The target is the Prevent-host-death protein from Bacteroidota.

Target sequence: MNFPLYIYYELLIRLSAIDSELGEYLSTSQNDEVCILKTTNGRLVVPTEILKRQFEAPDLISTAELTELAKAFEANYQQD

Starting antibody Fv, numbered sequentially along each chain: VH: EVQLQESGPSLVKPSQTLSLTCSVTGDSKIPTPISWIRKFPGNKLEYMGYIDIDDNTEYHPSLKSRISITRDTSKNQHYLQLSSVTTEDTATYYCANHPQEYWGEGTLVTVSA VL: DIVLTQSPATLSVTPGDSVSLSCRASQSIRKVLHWYQQKSHESPRLLIKYANQLESGIPSRFSGSGSGTDFTLSINSVETEDFGMYFCQQAYTDALTFGGGTKLEIK

Here is the predicted structure of the unmutated complex.
């Protein structure tokens, strides 16, 4: 399931308020369970159900959930 | 700082394919996705589509049958092709990053017999 | 397509005036609306993203508000360099669209 591009930007903005070193959007790839969100500084693995909530009901994503996603950021990922 | 520059022919005949190049320079973060936007006479802007670092593309539905956006990583260039042009495709064409923070200077393409 | 209607088409003001420009969407786009300025012979410049987030380097006299279908760009105390075209853009769908623009001109 692909979402409109703005959804990934919105989520990244919310996560960047928690960790300012996540970088800027580069691309996504996803399946029914997870999305790999690549940034200039690494990558995030985001459950697809979180993206669905960002699209349908963003207020239902708790701060604790956002914090756990930001903590899982893989800063040493190579883009090229 | 990221810099973008469009290049290509300024005159194209009807039924031909319009081909433009966006050259991306700078030593900062890679600007992606790269989008193409055009401005018609009369100040109407039209979003055309984008390509990201993994070559994923999205095209505006009104252009989907005629448009192709590609890139060449080794040259840091992005390409727009628009087939079967008519005089209604006369416009200034821009490339820009997303969200459109950095824009190229634009290049005027006239479609005329 | 989501239609964005900007009004007024032309706004004539004296430097120092404060102004508001309107952008209305044909359906809810939440806050996924961006504002651009384009001066004569220049490329567009992003001013505000996501309705109210001021872009880095843009003077604080610019601000944005709105959600859903009604959006406003405000300029507090217009300066001479502010004259030009202003466009809104929705990115709520991947079929992105722009408004028709508002021309801000010197009275």
């Amino acid at each position: 399931m692909n979402f409109p591009l703005y959804i990934y930007y919105e989520l990244l903005i919310r996560l960047s308020a928690i960790d300012s070193e996540l970088g800027e959007y580069l691309s996504t790839s996803q399946n029914d369970e997870v999305c790999i969100l690549k940034t200039t500084n690494g990558r995030l693995v985001v459950p697809t159900e979180i993206l669905k909530r960002q699209f349908e009901a963003p207020d239902l994503i708790s701060t604790a959930e956002l914090t756990e996603l930001a903590k899982a950021f893989e800063a040493n990922y190579q883009q090229d | 700082e990221v810099q973008l520059q469009e290049s290509g022919p300024s005159l194209v005949k009807p039924s031909q394919t319009l081909s433009l190049t966006c050259s991306v320079t700078g030593d900062s973060k890679i600007p992606t996705p790269i989008s193409w936007i055009r401005k018609f006479p009369g100040n109407k802007l039209e979003y055309m589509g984008y390509i990201d670092i993994d070559d994923n593309t999205e095209y505006h539905p009104s252009l989907k049958s005629r448009i192709s956006i590609t890139r060449d990583t080794s040259k840091n260039q992005h390409y727009l092709q628009l087939s079967s042009v008519t005089t209604e495709d006369t416009a200034t064409y821009y490339c820009a990053n997303h969200p459109q923070e950095y824009w190229g200077e634009g290049t005027l393409v006239t479609v005329s017999a | 397509d989501i239609v964005l209607t900007q009004s007024p088409a032309t706004l004539s003001v004296t430097p120092g005036d404060s102004v508001s420009l309107s952008c209305r969407a044909s359906q809810s786009i939440r806050k996924v609306l961006h504002w651009y300025q384009q001066k004569s012979h220049e490329s567009p410049r992003l001013l505000i993203k996501y309705a109210n987030q001021l872009e880095s380097g843009i003077p604080s006299r610019f601000s944005g508000s709105g959600s859903g279908t009604d959006f406003t760009l405000s300029i507090n105390s217009v300066e001479t360099e502010d004259f030009g075209m202003y466009f809104c853009q929705q990115a709520y769908t991947d079929a992105l669209t722009f408004g028709g623009g508002t021309k801000l001109e010197i009275k």

All structures and binding outcomes here are computed predictions rather than measurements.

## Step 1: VL 32

Changing V to L at VL position 32 is predicted to weaken binding. The valine rests against target Y6, in a helix. The longer leucine may fit less well in these surroundings, but the variant has no reliable pose to show why. The starting design remains the parent.

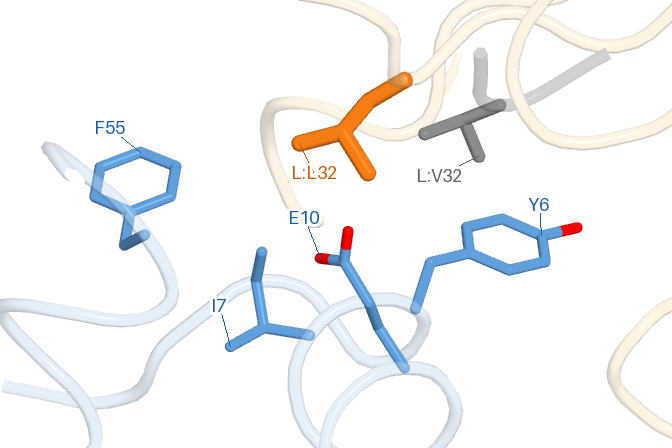
V to L at VL position 32 near target Y6, I7, E10 and F55, with the old side chain gray, the new one orange and target residues blue. Throughout, dashed lines are the polar contacts of just the one model drawn; only those that persist from model to model count as bonds in the text.

## Step 2: VH 33, VL 91 and 92

P to L at VH position 33, A to S at VL position 91 and Y to L at VL position 92 give a large predicted loss. In the parent, VH P33 lies against target Y25, while VL Y92 contacts target Y6 and VL A91 grazes it. The variant cannot be placed with confidence, and no single mutation can be blamed.

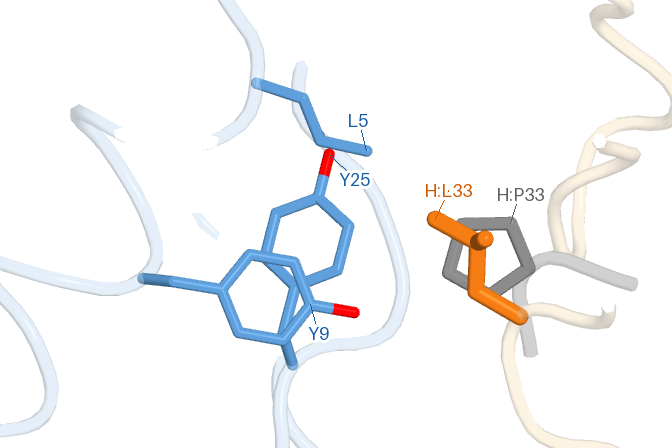
P to L at VH position 33, with target L5, Y9 and Y25.

## Step 3: VH 33, VL 30 and 50

With P to A at VH position 33, R to Y at VL position 30 and Y to F at VL position 50, the modelled interface deteriorates sharply. VL R30 hydrogen-bonds to target Y6 and forms a salt bridge with target E10, a charge pairing that tyrosine cannot supply. That loss may contribute, but the residues facing target Y25 and I13 also change, and the new pose is uncertain.

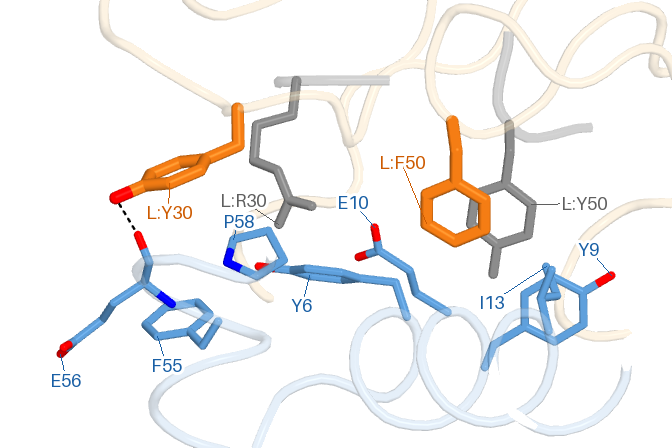
R to Y at VL position 30 and Y to F at VL position 50, with target Y6, E10, I13 and neighbors.

## Step 4: VH 50 and 54, VL 92

Y to F at VH position 50, D to T at VH position 54 and Y to D at VL position 92 are strongly disfavored by the calculation. VH D54 hydrogen-bonds to target S27 and pairs with target K38, while the two tyrosines cover target L5 and Y6. Losing a salt bridge and an aromatic ring together is a plausible cause, though no dependable pose confirms it.

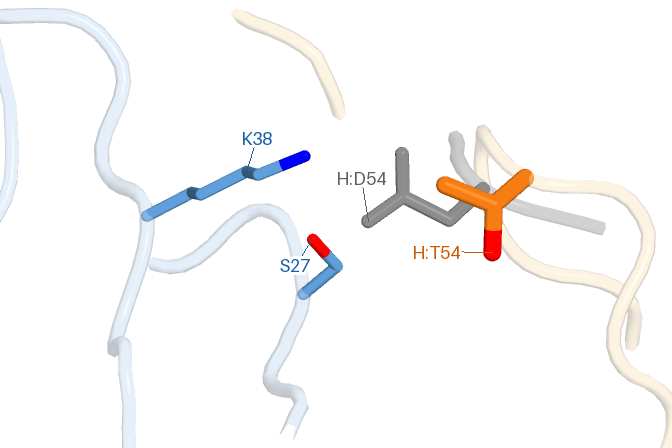
D to T at VH position 54, laid onto the parent's pose, with target S27 and K38.

## Step 5: VH 32, VL 91 and 92

T to V at VH position 32, A to S at VL position 91 and Y to F at VL position 92 are predicted to weaken binding greatly. The parent's residues touch target L26 and Y6. Two hydroxyls disappear and another is added beside target Y6, but with no trustworthy pose the contacts leave this result unexplained.

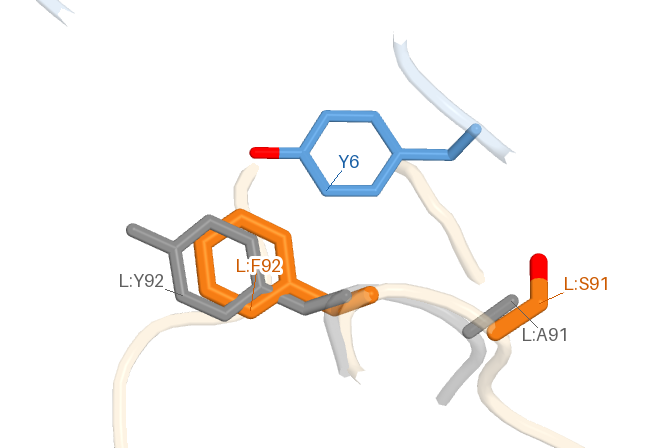
Y to F at VL position 92 and A to S at VL position 91, with target Y6.

## Step 6: VH 29

K to T at VH position 29 brings a predicted loss. The lysine lies against target E24, in a loop. A short, neutral threonine probably misses both its reach and its attraction to the acid, although the variant's placement is unresolved.

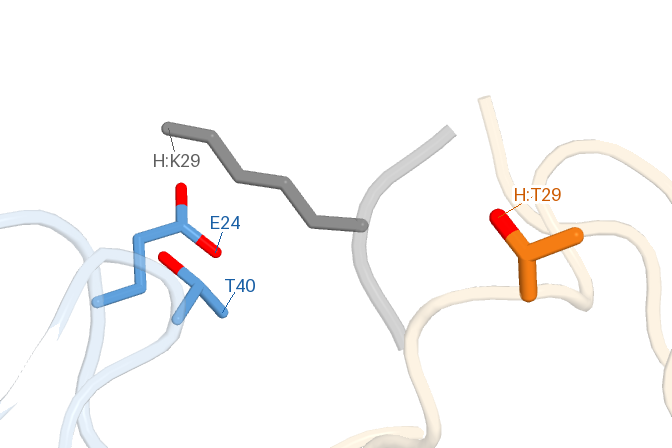
K to T at VH position 29, laid onto the parent's pose, with target E24 and T40.

## Step 7: VH 53

I to Y at VH position 53 is predicted to strengthen binding. The isoleucine simply contacts target L26, in a strand. Tyrosine keeps that contact, adds a backbone-to-backbone hydrogen bond with L26, and reaches the target's C-terminus, touching D80 and bonding to the backbone of Q79. Its longer, polar-tipped side chain and the strand pairing may both help. This design becomes the parent.

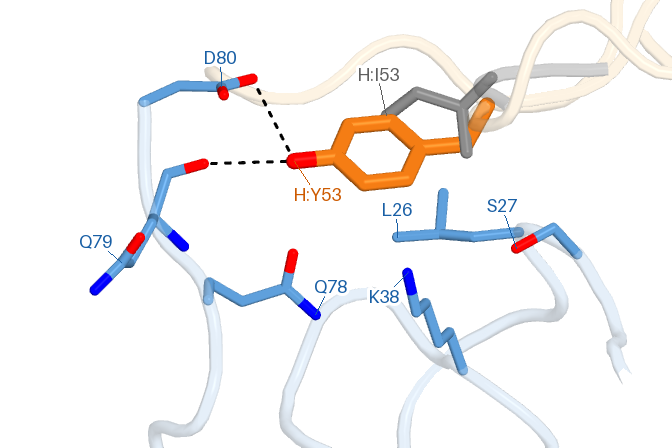
I to Y at VH position 53, with target L26, S27, K38 and Q78 to D80.

## Step 8: VH 98, VL 32 and 91

H to G at VH position 98, V to L at VL position 32 and A to V at VL position 91 yield a large predicted gain. VH 98 gives up its contacts with target L5 and its hold on Y9, now only brushing Y6 and Y9. VL V91 sits firmly against target Y6, while VL L32 moves off that ring to skim I7 and E10.

Elsewhere, VH N56 bonds to the backbone of target T28, VH Q100 bonds to target Y6, VL R30 reaches target P58, and VL Y92 leaves Y6. Removing the histidine may let the target helix settle differently, though no mutation is isolated. The leucine disfavored alone in step 1 is evidently tolerated in this setting. All three are carried forward.

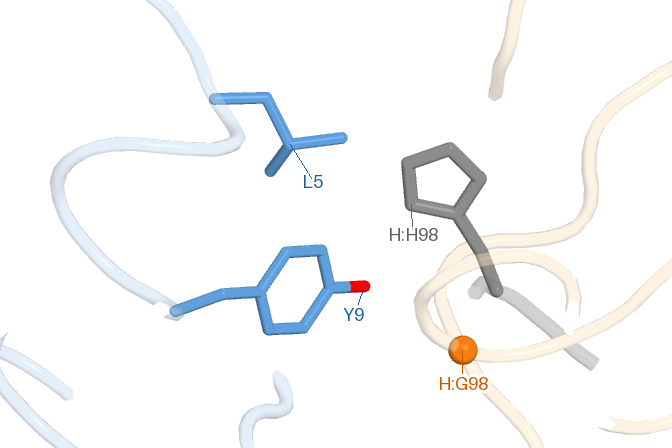
H to G at VH position 98, with target L5 and Y9.

## Step 9: VH 52 and 53, VL 32

The modelled interface deteriorates badly with D to L at VH position 52, Y to Q at VH position 53 and L to F at VL position 32. VH D52 and Y53 line the target strand at S27 and L26, and the Q79 and D80 contacts are already absent from the parent. Disturbing this pair could be costly, as could a ring near target I7 and E10, but no clear pose emerges.

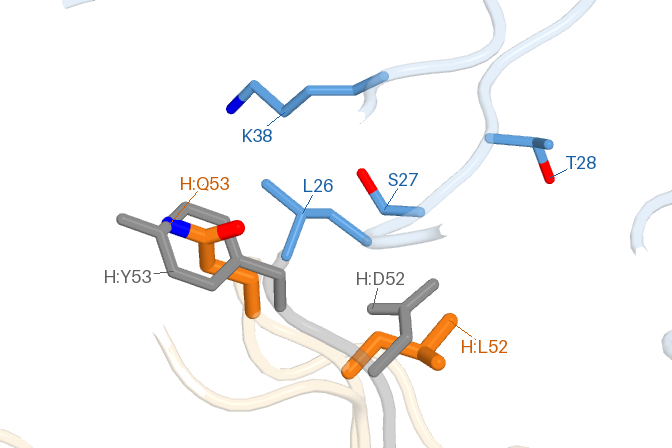
D to L at VH position 52 and Y to Q at VH position 53, laid onto the parent's pose, with target L26, S27, T28 and K38.

## Step 10: VH 99

P to K at VH position 99 is favored by the calculation. Lysine keeps proline's contact with target Y9 and adds a salt bridge to target E24. Its backbone, which unlike proline's has an NH to donate, also hydrogen-bonds to target Y6. These additions probably underlie the gain. Meanwhile, VL L32 takes over target E10 from VL Y50, which meets target Y6, and VL Y92 bonds to the backbone of target F55. This is the new parent.

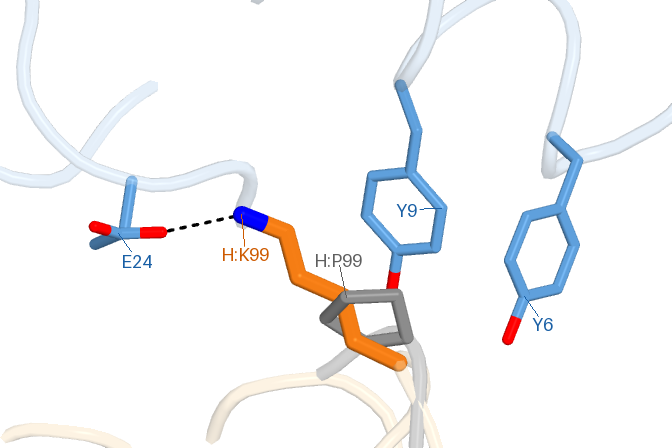
P to K at VH position 99, with target Y6, Y9 and E24.

## Step 11: VH 98, VL 32 and 92

G to T at VH position 98, L to W at VL position 32 and Y to F at VL position 92 cause a steep predicted loss. The first two add bulk where the glycine backbone bonds to target Y6 and the leucine meets target E10. The third removes the hydroxyl that probably bonds to target F55. Any of these could matter, and the variant has no settled pose.

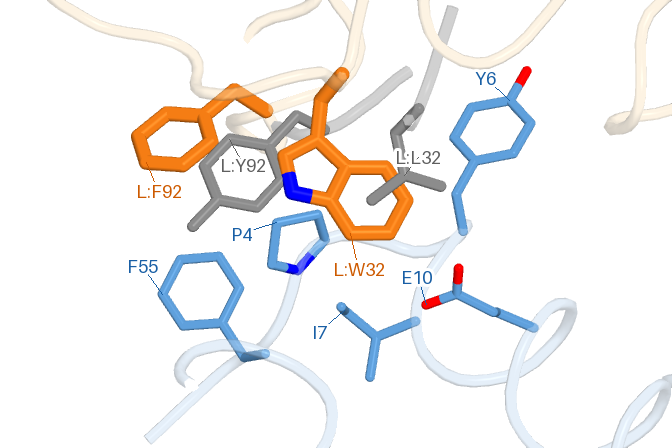
L to W at VL position 32 and Y to F at VL position 92, with target P4, Y6, I7, E10 and F55.

## Step 12: VH 30

I to S at VH position 30 leaves predicted binding essentially unchanged. Neither residue makes lasting contact with the target, which probably explains the indifference. The parent is kept.

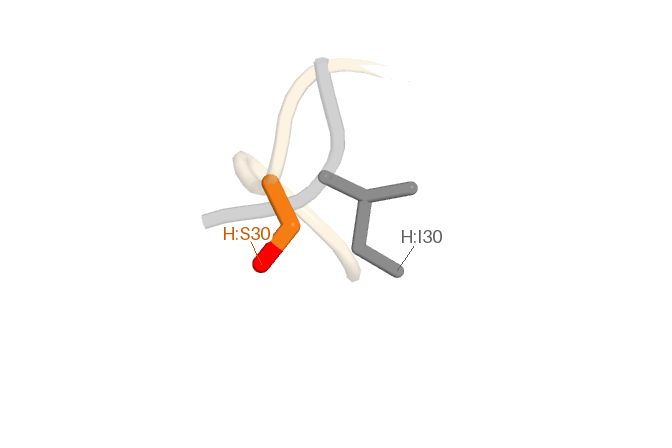
I to S at VH position 30, with no target residue near enough to draw.

## Step 13: VH 98, VL 32 and 34

The calculation heavily disfavors G to L at VH position 98, L to F at VL position 32 and H to Y at VL position 34. VL H34 lies against target Y6, so all three enlarge residues that meet the helix at Y6 or E10. Crowding is a reasonable inference, though the pose is too uncertain to locate it.

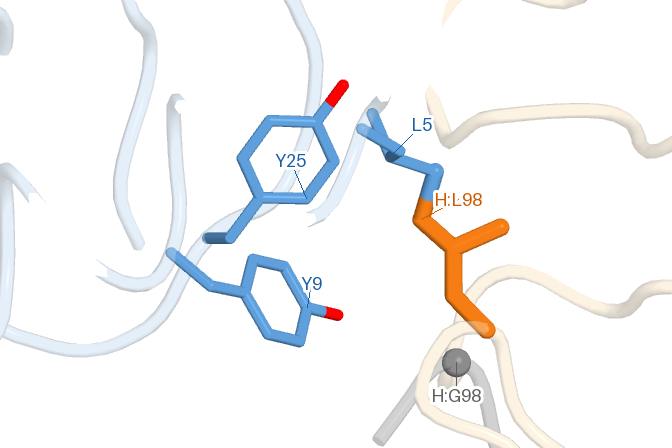
G to L at VH position 98, with target L5, Y9 and Y25.

## Step 14: VH 57

T to V at VH position 57 makes no appreciable predicted difference. Neither side chain consistently reaches the target, so exchanging a hydroxyl for a methyl probably matters little. The parent stays.

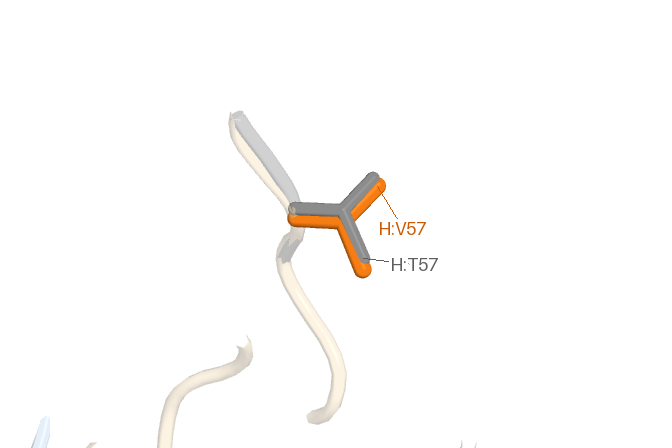
T to V at VH position 57, with no target residue near enough to draw.

## Step 15: VH 30 and 33, VL 96

With I to S at VH position 30, P to V at VH position 33 and L to Q at VL position 96, the modelled interface improves. VH S30 stays out of contact, VH V33 preserves the contact with target Y25, and VL Q96 touches target Y6 more lightly than leucine does. VH T32 gains a hydrogen bond to the backbone of target Y25, while VH Q100 loses its bond to Y6. Replacing proline may let the loop adjust, but the credit cannot be divided. All three are kept.

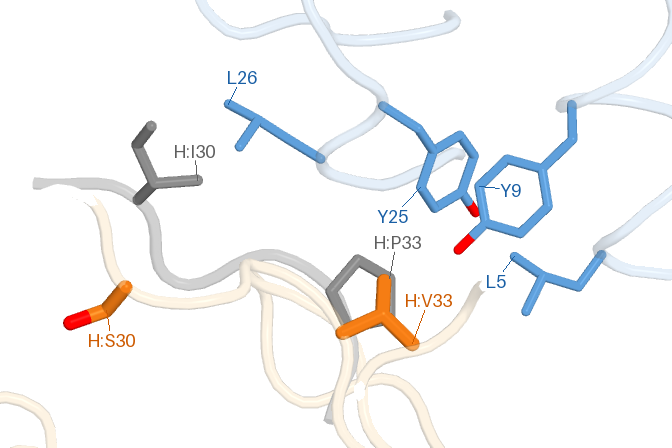
P to V at VH position 33 and I to S at VH position 30, with target L5, Y9, Y25 and L26.

## What the target wants

The design from step 15 is the best overall, with a confidently modelled interface and a large predicted gain over the start.

Final design: VH: EVQLQESGPSLVKPSQTLSLTCSVTGDSKSPTVISWIRKFPGNKLEYMGYIDYDDNTEYHPSLKSRISITRDTSKNQHYLQLSSVTTEDTATYYCANGKQEYWGEGTLVTVSA VL: DIVLTQSPATLSVTPGDSVSLSCRASQSIRKLLHWYQQKSHESPRLLIKYANQLESGIPSRFSGSGSGTDFTLSINSVETEDFGMYFCQQVYTDAQTFGGGTKLEIK

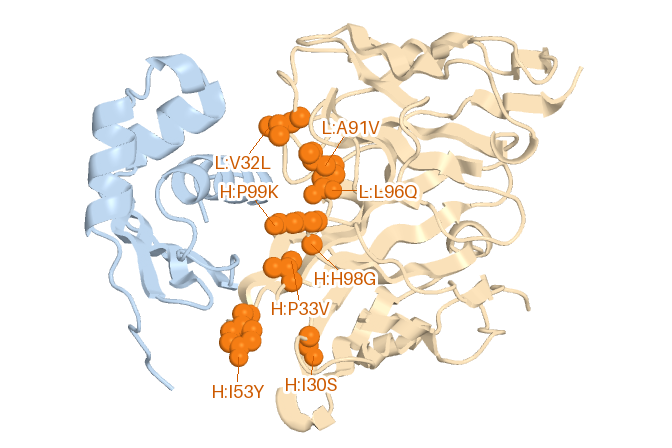
The final complex, with the target pale blue, the binder pale orange and side chains that differ from the start as orange spheres.

The predictions favor a close fit around target Y6: compact V at VL 91, rings at VL 34 and 50, and backbone hydrogen bonds from VH G98 and K99. Positive side chains suit the flanking acids, with VL R30 at target E10 and VH K99 at target E24. VL Y92 engages target F55, while VH Y50 and VL D94 hold target L5.

Along target Y25 to T28, the predictions favor backbone hydrogen bonds from VH T32, Y53 and N56, a small hydrophobic residue at VH 33, and an acid at VH 54 facing target K38.

They argue against shortening VH K29 and, less certainly because these mutations come only in groups, against bulk at VH 98, aromatics at VL 32, replacing VL Y92, and removing the charges at VL 30 or VH 54.